# Fitting a minibinder to a DUF2314 protein

How does a small protein grip a surface where greasy side chains, charged groups and backbone amides lie close together? Burying hydrocarbon is favorable, but a polar group stripped of water needs a new partner. That is the problem posed by this site on a DUF2314 domain-containing protein from Pirellulales.

Target sequence: MKPTALLSCLAIAFSVTGCKSNPETLVVGGYDEAEMASATDRAISEVDAFISDLISERSEHYAVKAPIEDGGVTEHFWLTGVSFSNNRFTGTIDNEPGIVSNVTMGQQYSLGKTEISDWMFIRDGKMHGNYTMRPLLATMPEAEANMYRQMFATP

Starting 68-residue binder: MSEELRRLLRRIRRAYPYPITIWSDPDMGIIYIVLPPPADDEDYEKVKKILEDFAKEVEDEFKVRVVD

Backbone model:
């Protein structure tokens, strides 16, 4: 069985793929900040369509990305098990914090629909959303970037 | 792995006391440490040196890429 790219890979990366010898890549400096801001703006502009899909349960593996700040560091987390009520998302922090100390993996977290930095779901084997991955593709070799582009439902 | 990253970030925070943004993508296996536009070249060079030293320490466990 092939797990979905985001949710299954997240679970595997934290609990199972951590047993693999594949090195993690640490990238410093960055990405084009204007492109990243544009990606987040795109995600927010489409959030009502995401909510409509979420409520209808038409797709799989819904997630929203939450920016969480602690002491001058902002860290972005995927939330899984997402629900939407009272104009807020609630979900479960699905990865171990790298530096912030005010949340933990497995913790429930809630935020307003315009406070997200991204969203995603899987439909027909393709990833919808996750627009903030696209600026990151420019920071990697083209062959590697092309593997991720094949996962996307839209450019 | 998280503990090594936390040690690195604490070293960066001591040398570069400005806001830092972290994006992680477990599917890609990549962690981005984003430095805002540098206050000056000296601050940027301190962080770059720290990362180069860290990269040597962990090159068997991490692939480290520094992007200007």
């Amino acid at each position: 069985m092939k797990p979905t790219a985001l949710l299954s890979c997240l679970a595997i990366a934290f609990s199972v793929t951590g047993c693999k010898s594949n090195p993690e890549t640490l990238v410093v400096g960055g990405y084009d900040e204007a492109e990243m801001a544009s990606a987040t703006d795109r995600a927010i502009s489409e959030v009502d369509a995401f909510i409509s899909d979420l409520i209808s349960e038409r797709s799989e593996h819904y997630a929203v990305k939450a920016p969480i700040e602690d002491g001058g560091v902002t860290e972005h987390f995927w939330l899984t098990g997402v629900s939407f009520s009272n104009n807020r998302f609630t979900g479960t922090i699905d990865n171990e914090p790298g530096i912030v100390s005010n949340v933990t993996m497995g913790q429930q977290y809630s935020l307003g629909k315009t406070e997200i930095s991204d969203w995603m779901f899987i439909r027909d084997g393709k990833m919808h959303g996750n627009y903030t991955m696209r600026p990151l593709l420019a920071t990697m070799p083209e062959a590697e970037a092309n593997m991720y582009r094949q996962m996307f439902a839209t450019p | 792995m998280s503990e090594e990253l936390r040690r690195l970030l604490r070293r960066i925070r001591r040398a570069y006391p400005y806001p830092i943004t972290i994006w992680s993508d477990p599917d890609m296996g990549i962690i981005y440490i984003v430095l805002p536009p540098p206050a000056d070249d000296e601050d940027y060079e301190k962080v770059k040196k720290i990362l180069e030293d860290f990269a040597k320490e962990v090159e068997d466990e991490f692939k480290v890429r520094v992007v200007d």

All structures and binding outcomes here are computed, not measured. Each design is compared with the incumbent, the best so far, and its changes carry forward only if it takes that place.

## 1. Positions 13 and 22

Problem: Should R13->W/I22->F bind worse than the starting design?

Solution: Yes, it is predicted to be worse, so the start remains the incumbent. The changes put aromatic rings in the binder's first helix and first strand. Neither version can be placed reliably on the target, so contacts cannot explain the result.

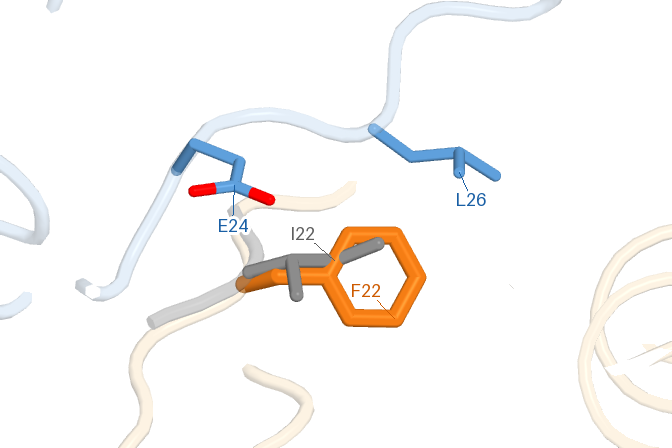
I22->F near target E24 and L26, with the old binder laid onto the new pose, the old side chain gray, the new one orange and target residues blue. In every panel, a dashed line is a polar contact in that particular model; the description keeps to bonds found in a majority of the models.

## 2. Positions 27 and 33

Problem: Which way does predicted affinity move with D27->I/I33->L?

Solution: Sharply upward, and both changes stay. The binder now has a credible pose. Its loop residue I27 lies against target L10, M120 and M151, greasy company that probably suits isoleucine better than aspartate. In its second strand, L33 touches target V28 and forms backbone hydrogen bonds with V27 and G29. Neither change can be credited alone.

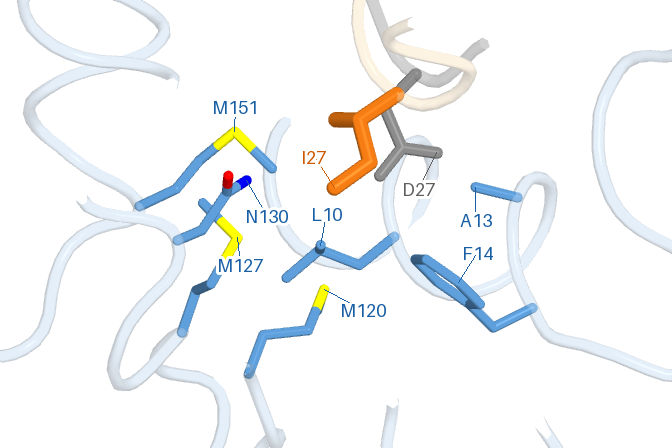
D27->I among target L10, F14, M120, M127 and M151.

## 3. Positions 13 and 25

Problem: Does R13->T/D25->G push modelled affinity up or down?

Solution: Far down, and the incumbent stands. Binder R13 hydrogen-bonds to the backbone of target G71 and rests against V73 and I99; the shorter threonine keeps only I99. Binder position 25, in the first strand, only grazes the target either way, though glycine may loosen that strand.

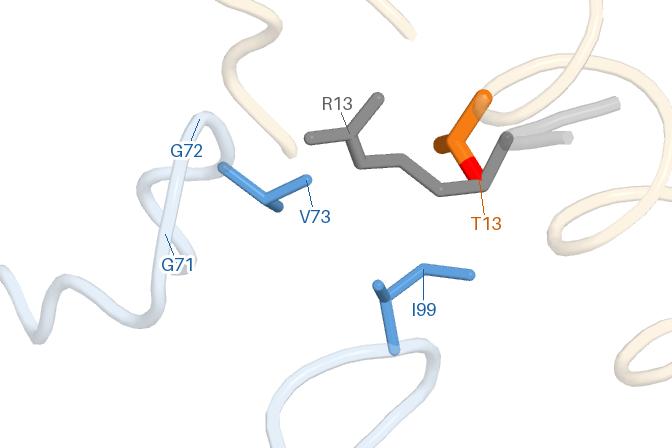
R13->T beside target G71, G72, V73 and I99.

## 4. Positions 32 and 66

Problem: Is Y32->F/V66->I a help, a hindrance or neither?

Solution: A predicted help, giving a new incumbent. In the binder's second strand, F32 keeps tyrosine's contacts with target V27 and L136 and adds T139. Shedding the hydroxyl may suit this largely nonpolar patch. Binder I66, in the third strand, merely brushes target V28 as valine does, but its contribution cannot be separated out.

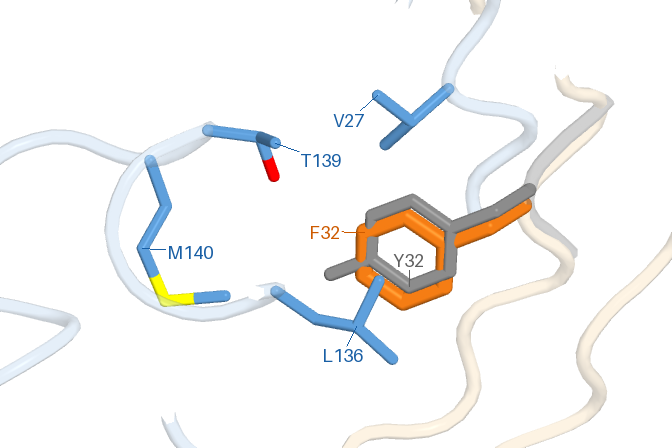
Y32->F beside target V27, L136, T139 and M140.

## 5. Positions 9 and 20

Problem: Should we expect weaker binding from L9->A/I20->N?

Solution: Yes, far weaker in the prediction, and the pair is dropped. In the incumbent, helical L9 covers target G98 and I99, while first-strand I20 pairs its backbone with target G72 and T74. The new design has no dependable pose, perhaps because these hydrophobic side chains hold helix and strand in place.

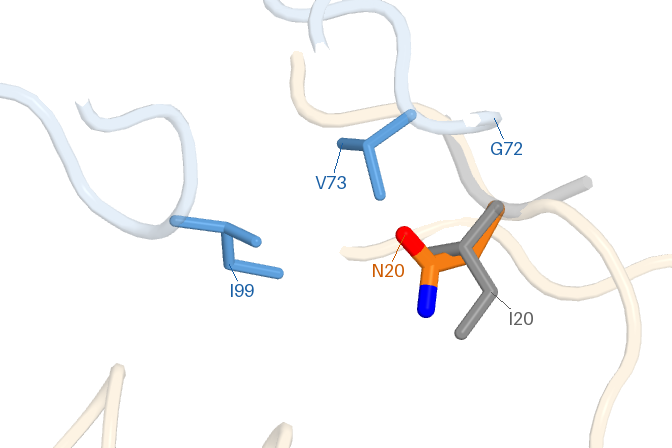
I20->N near target G72, V73 and I99.

## 6. Positions 1, 20 and 66

Problem: Where does computed affinity go with M1->K/I20->T/I66->L?

Solution: Steeply downward, so nothing is kept. At the binder's N-terminus, lysine gives up methionine's packing against target P97 and G98. Binder T20 retains the backbone bonds to target G72 and T74, and binder L66 fits more closely against target V28. Lost hydrophobicity at position 20 is a plausible cause shared with design 5, though never isolated.

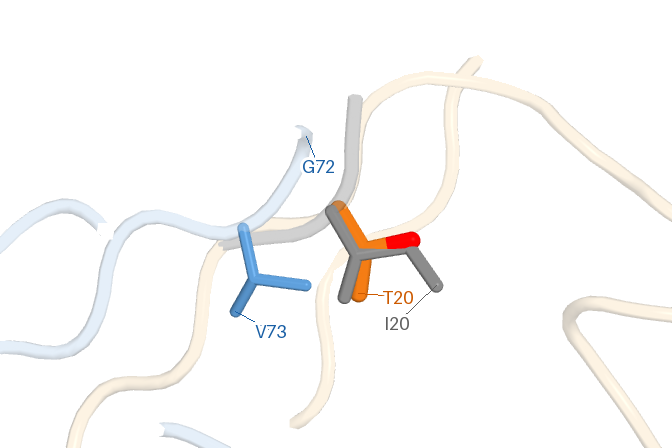
I20->T beside target G72 and V73.

## 7. Positions 5 and 25

Problem: Does L5->T/D25->E raise or lower predicted affinity?

Solution: Neither, it seems, and the incumbent stays. Binder E25, longer than aspartate, reaches a salt bridge with target K65 and touches L136. In the first helix, binder position 5 trades packing against target L26 for a hydrogen bond to E24. A gain and a loss may cancel, or both may matter little.

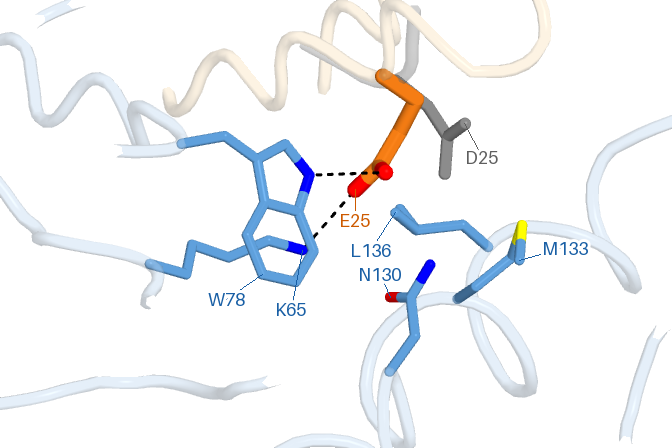
D25->E among target K65, W78, N130, M133 and L136.

## 8. Positions 1 and 23

Problem: What is the verdict on M1->V/W23->E: help or hindrance?

Solution: Neither, really, by the prediction, and the pair is not adopted. In the first strand, binder W23 spreads across target residues including Y31, M36, K65 and H76. Glutamate covers less but forms a salt bridge with K65 and a hydrogen bond to H76, which may compensate. Binder V1 only skims the target loop that methionine rests on.

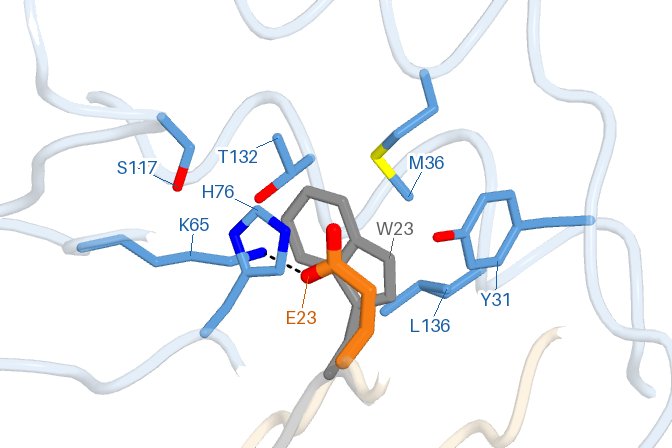
W23->E among target Y31, M36, K65 and H76.

## 9. Positions 33, 63 and 65

Problem: Should L33->F/K63->R/R65->I bind worse than the incumbent?

Solution: Yes, much worse as modelled, and it is set aside. In the third strand, binder I65 keeps its backbone pairing but loses arginine's salt bridge to target E144, which binder loop residue R63 takes over. Binder F33 adds contacts with target L26 and I99, while binder R13 loses target V73 and I99. The ring may crowd the helix, but the contacts identify no single cause.

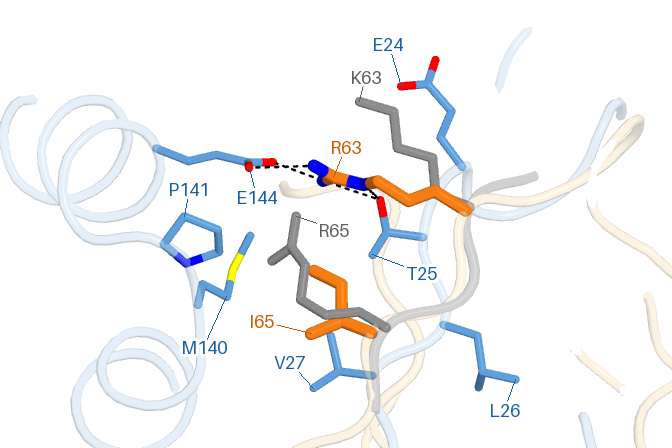
R65->I and K63->R near target E24 through V27, P141 and E144.

## 10. Positions 23, 25 and 28

Problem: In which direction does W23->F/D25->E/M28->F move expected affinity?

Solution: Upward, and all three carry forward. Binder F23 loses tryptophan's hydrogen bond to target Y31 but still lies against Y31, M36 and H76, now also L136. Binder E25 forms a salt bridge with target K65 and hydrogen bonds with W78 and N130, all good partners for a carboxylate. In the loop, binder F28 keeps target M133 and Y148 and exchanges M140 for M127 and M151. Since D25->E brings no net gain in design 7, its companions probably matter.

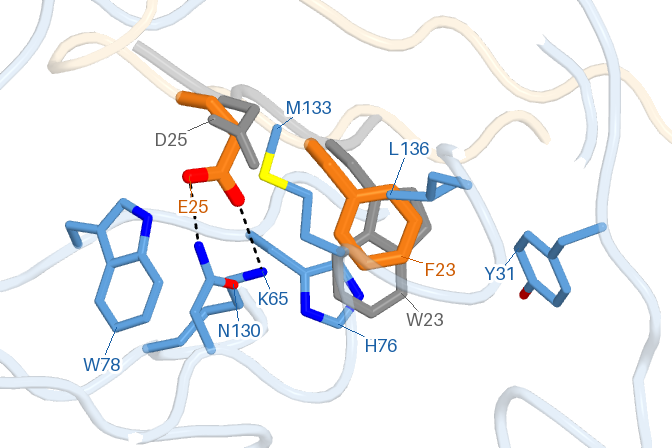
W23->F and D25->E among target Y31, K65, H76, W78 and N130.

## 11. Positions 25 and 62

Problem: Does E25->Q/F62->M send computed affinity up or down?

Solution: A long way down, leaving the incumbent in place. Glutamine is about glutamate's size but uncharged: it keeps target N130 and M133 while losing the bonds to K65 and W78. Binder loop position 62 touches target E24 either way, so the missing charge is the likelier explanation.

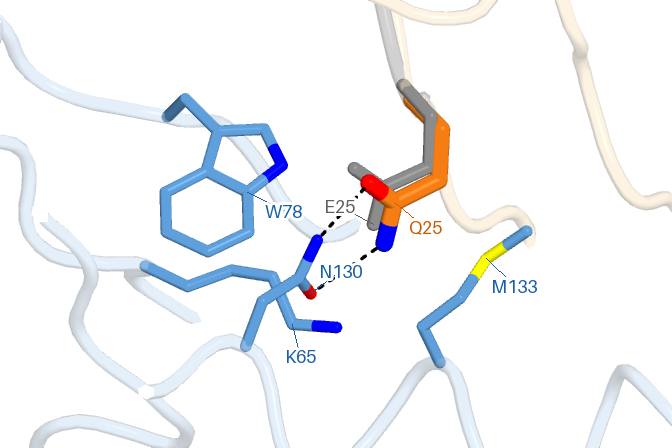
E25->Q beside target K65, W78, N130 and M133.

## 12. Positions 25 and 63

Problem: Does E25->T/K63->E help, hinder or do neither?

Solution: It is predicted to hinder greatly and is discarded. Short, neutral T25 loses the bonds to target K65, W78 and N130, and binder S24 loses its backbone bond to target W78. Binder E63 retains lysine's contacts, although it brings negative charge near target E24, a possible further cost.

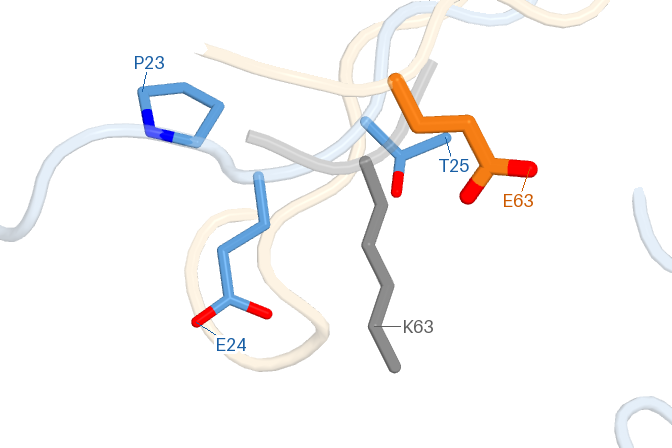
K63->E beside target P23, E24 and T25.

## 13. Positions 1, 23 and 25

Problem: Is M1->I/F23->M/E25->L expected to weaken binding?

Solution: Yes, the predicted loss is large, and the incumbent holds. Binder M23 meets the same target residues as phenylalanine, and binder I1 shifts to target E96. Binder L25 nestles against target M133 and L136 but cannot make glutamate's polar bonds. Greasy contact seems a poor substitute here.

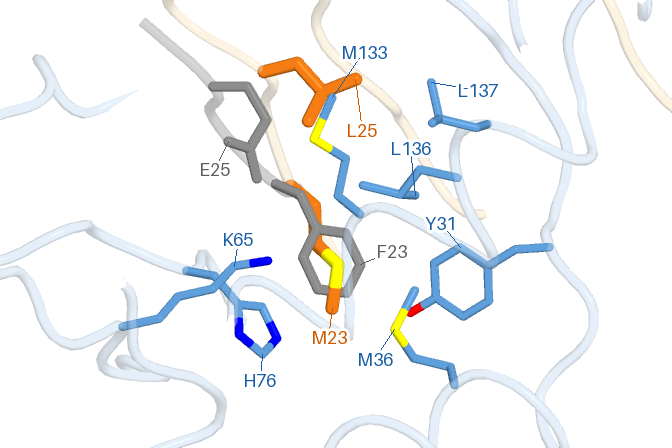
F23->M and E25->L among target Y31, M36, K65, H76, M133 and L136.

## 14. Positions 25 and 35

Problem: Which way does modelled affinity shift with E25->M/L35->Y?

Solution: Strongly downward, so neither change stays. Binder M25 keeps only the contact with target M133, again abandoning K65, W78 and N130. In the loop after the second strand, binder Y35 still touches target V28 but loses leucine's backbone bond with G29. Either loss could contribute.

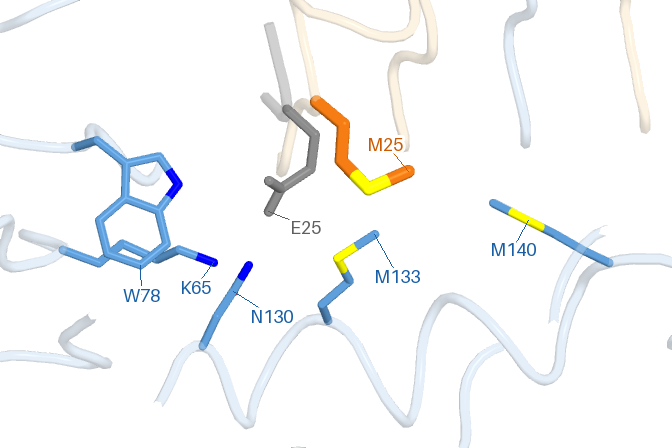
E25->M among target K65, W78, N130, M133 and M140.

## 15. Positions 6 and 35

Problem: Does R6->S/L35->F lift or lower predicted affinity?

Solution: It lowers it greatly, and the incumbent remains. In the first helix, binder S6 gains a hydrogen bond to the backbone of target G98, while binder F35 preserves the contacts with target V28 and G29. Elsewhere, binder L5 and K63 lose packing against target L26 and T25, respectively. These modest differences do not readily explain so large a fall.

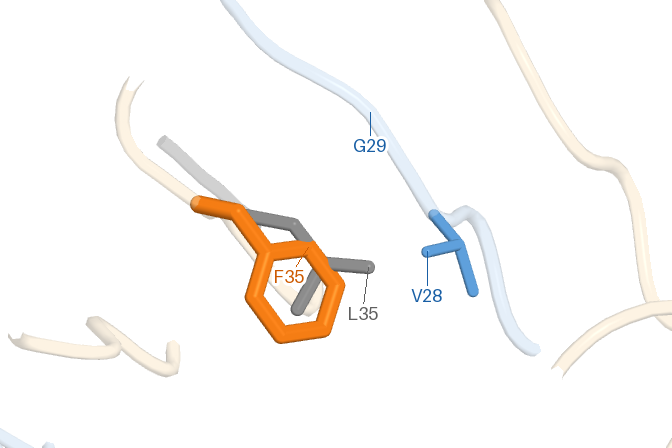
L35->F beside target V28 and G29.

## 16. Positions 31 and 63

Problem: Is I31->V/K63->R a help or a hindrance?

Solution: A help, by the prediction, and both changes are kept. In the second strand, binder V31 preserves the backbone bonds to target T25 and V27 and the packing against L26. Binder R63 keeps only its backbone bond with target E24. The third strand's pairing shifts: binder R65 moves from target L26 and V28 to E24 and L26, and binder V67 gains target L26. This realignment may underlie the gain, though neither change is tested alone.

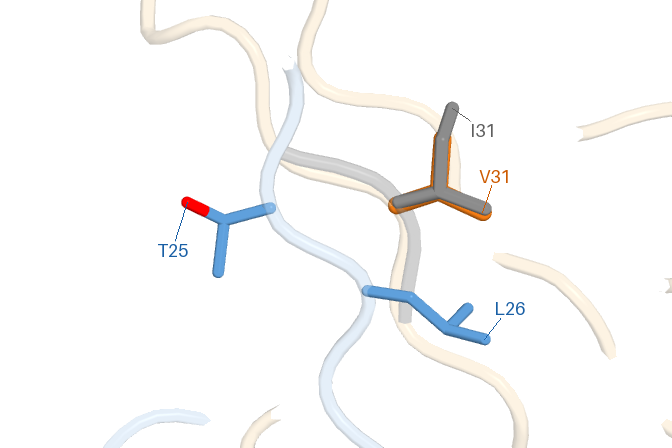
I31->V beside target T25 and L26.

## What this target wants

Design 16 is the best overall, predicted to bind far better than the start and with a well-defined modelled interface. It carries W23->F/D25->E/D27->I/M28->F/I31->V/Y32->F/I33->L/K63->R/V66->I.

Final sequence: MSEELRRLLRRIRRAYPYPITIFSEPIFGIVFLVLPPPADDEDYEKVKKILEDFAKEVEDEFRVRIVD

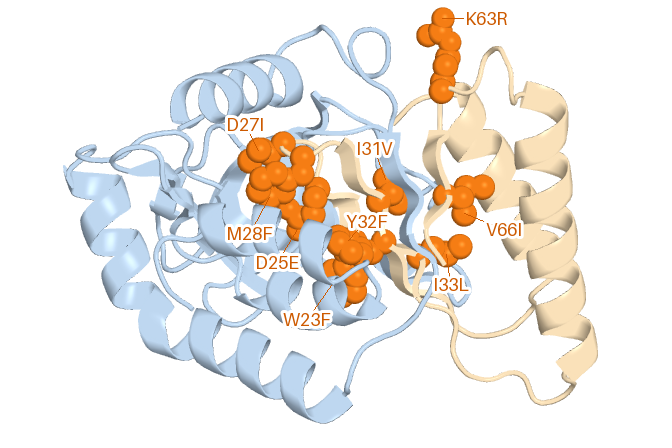
The final complex, with the target pale blue, the binder pale orange and side chains that differ from the start as orange spheres.

The predictions favor backbone pairing along two stretches of the target. Binder I20 and I22 pair with target G72, T74 and H76, while the binder's second and third strands follow target E24 through G29.

Around that framework, they favor hydrophobic side chains: binder I27 and F28 in the target's methionine-rich patch, binder F23 and F32 near target L136, and binder L9 against target I99. The favored charges have partners, notably binder E25 with target K65, W78 and N130. Long arginines at binder 13 and 65 reach target G71 and E144, respectively.

Because changes always come in groups, each preference is an inference. With that caution, the predictions favor avoiding uncharged residues at binder position 25, polar ones at 20, shortened side chains at 9 and 13, and aromatic rings at 35.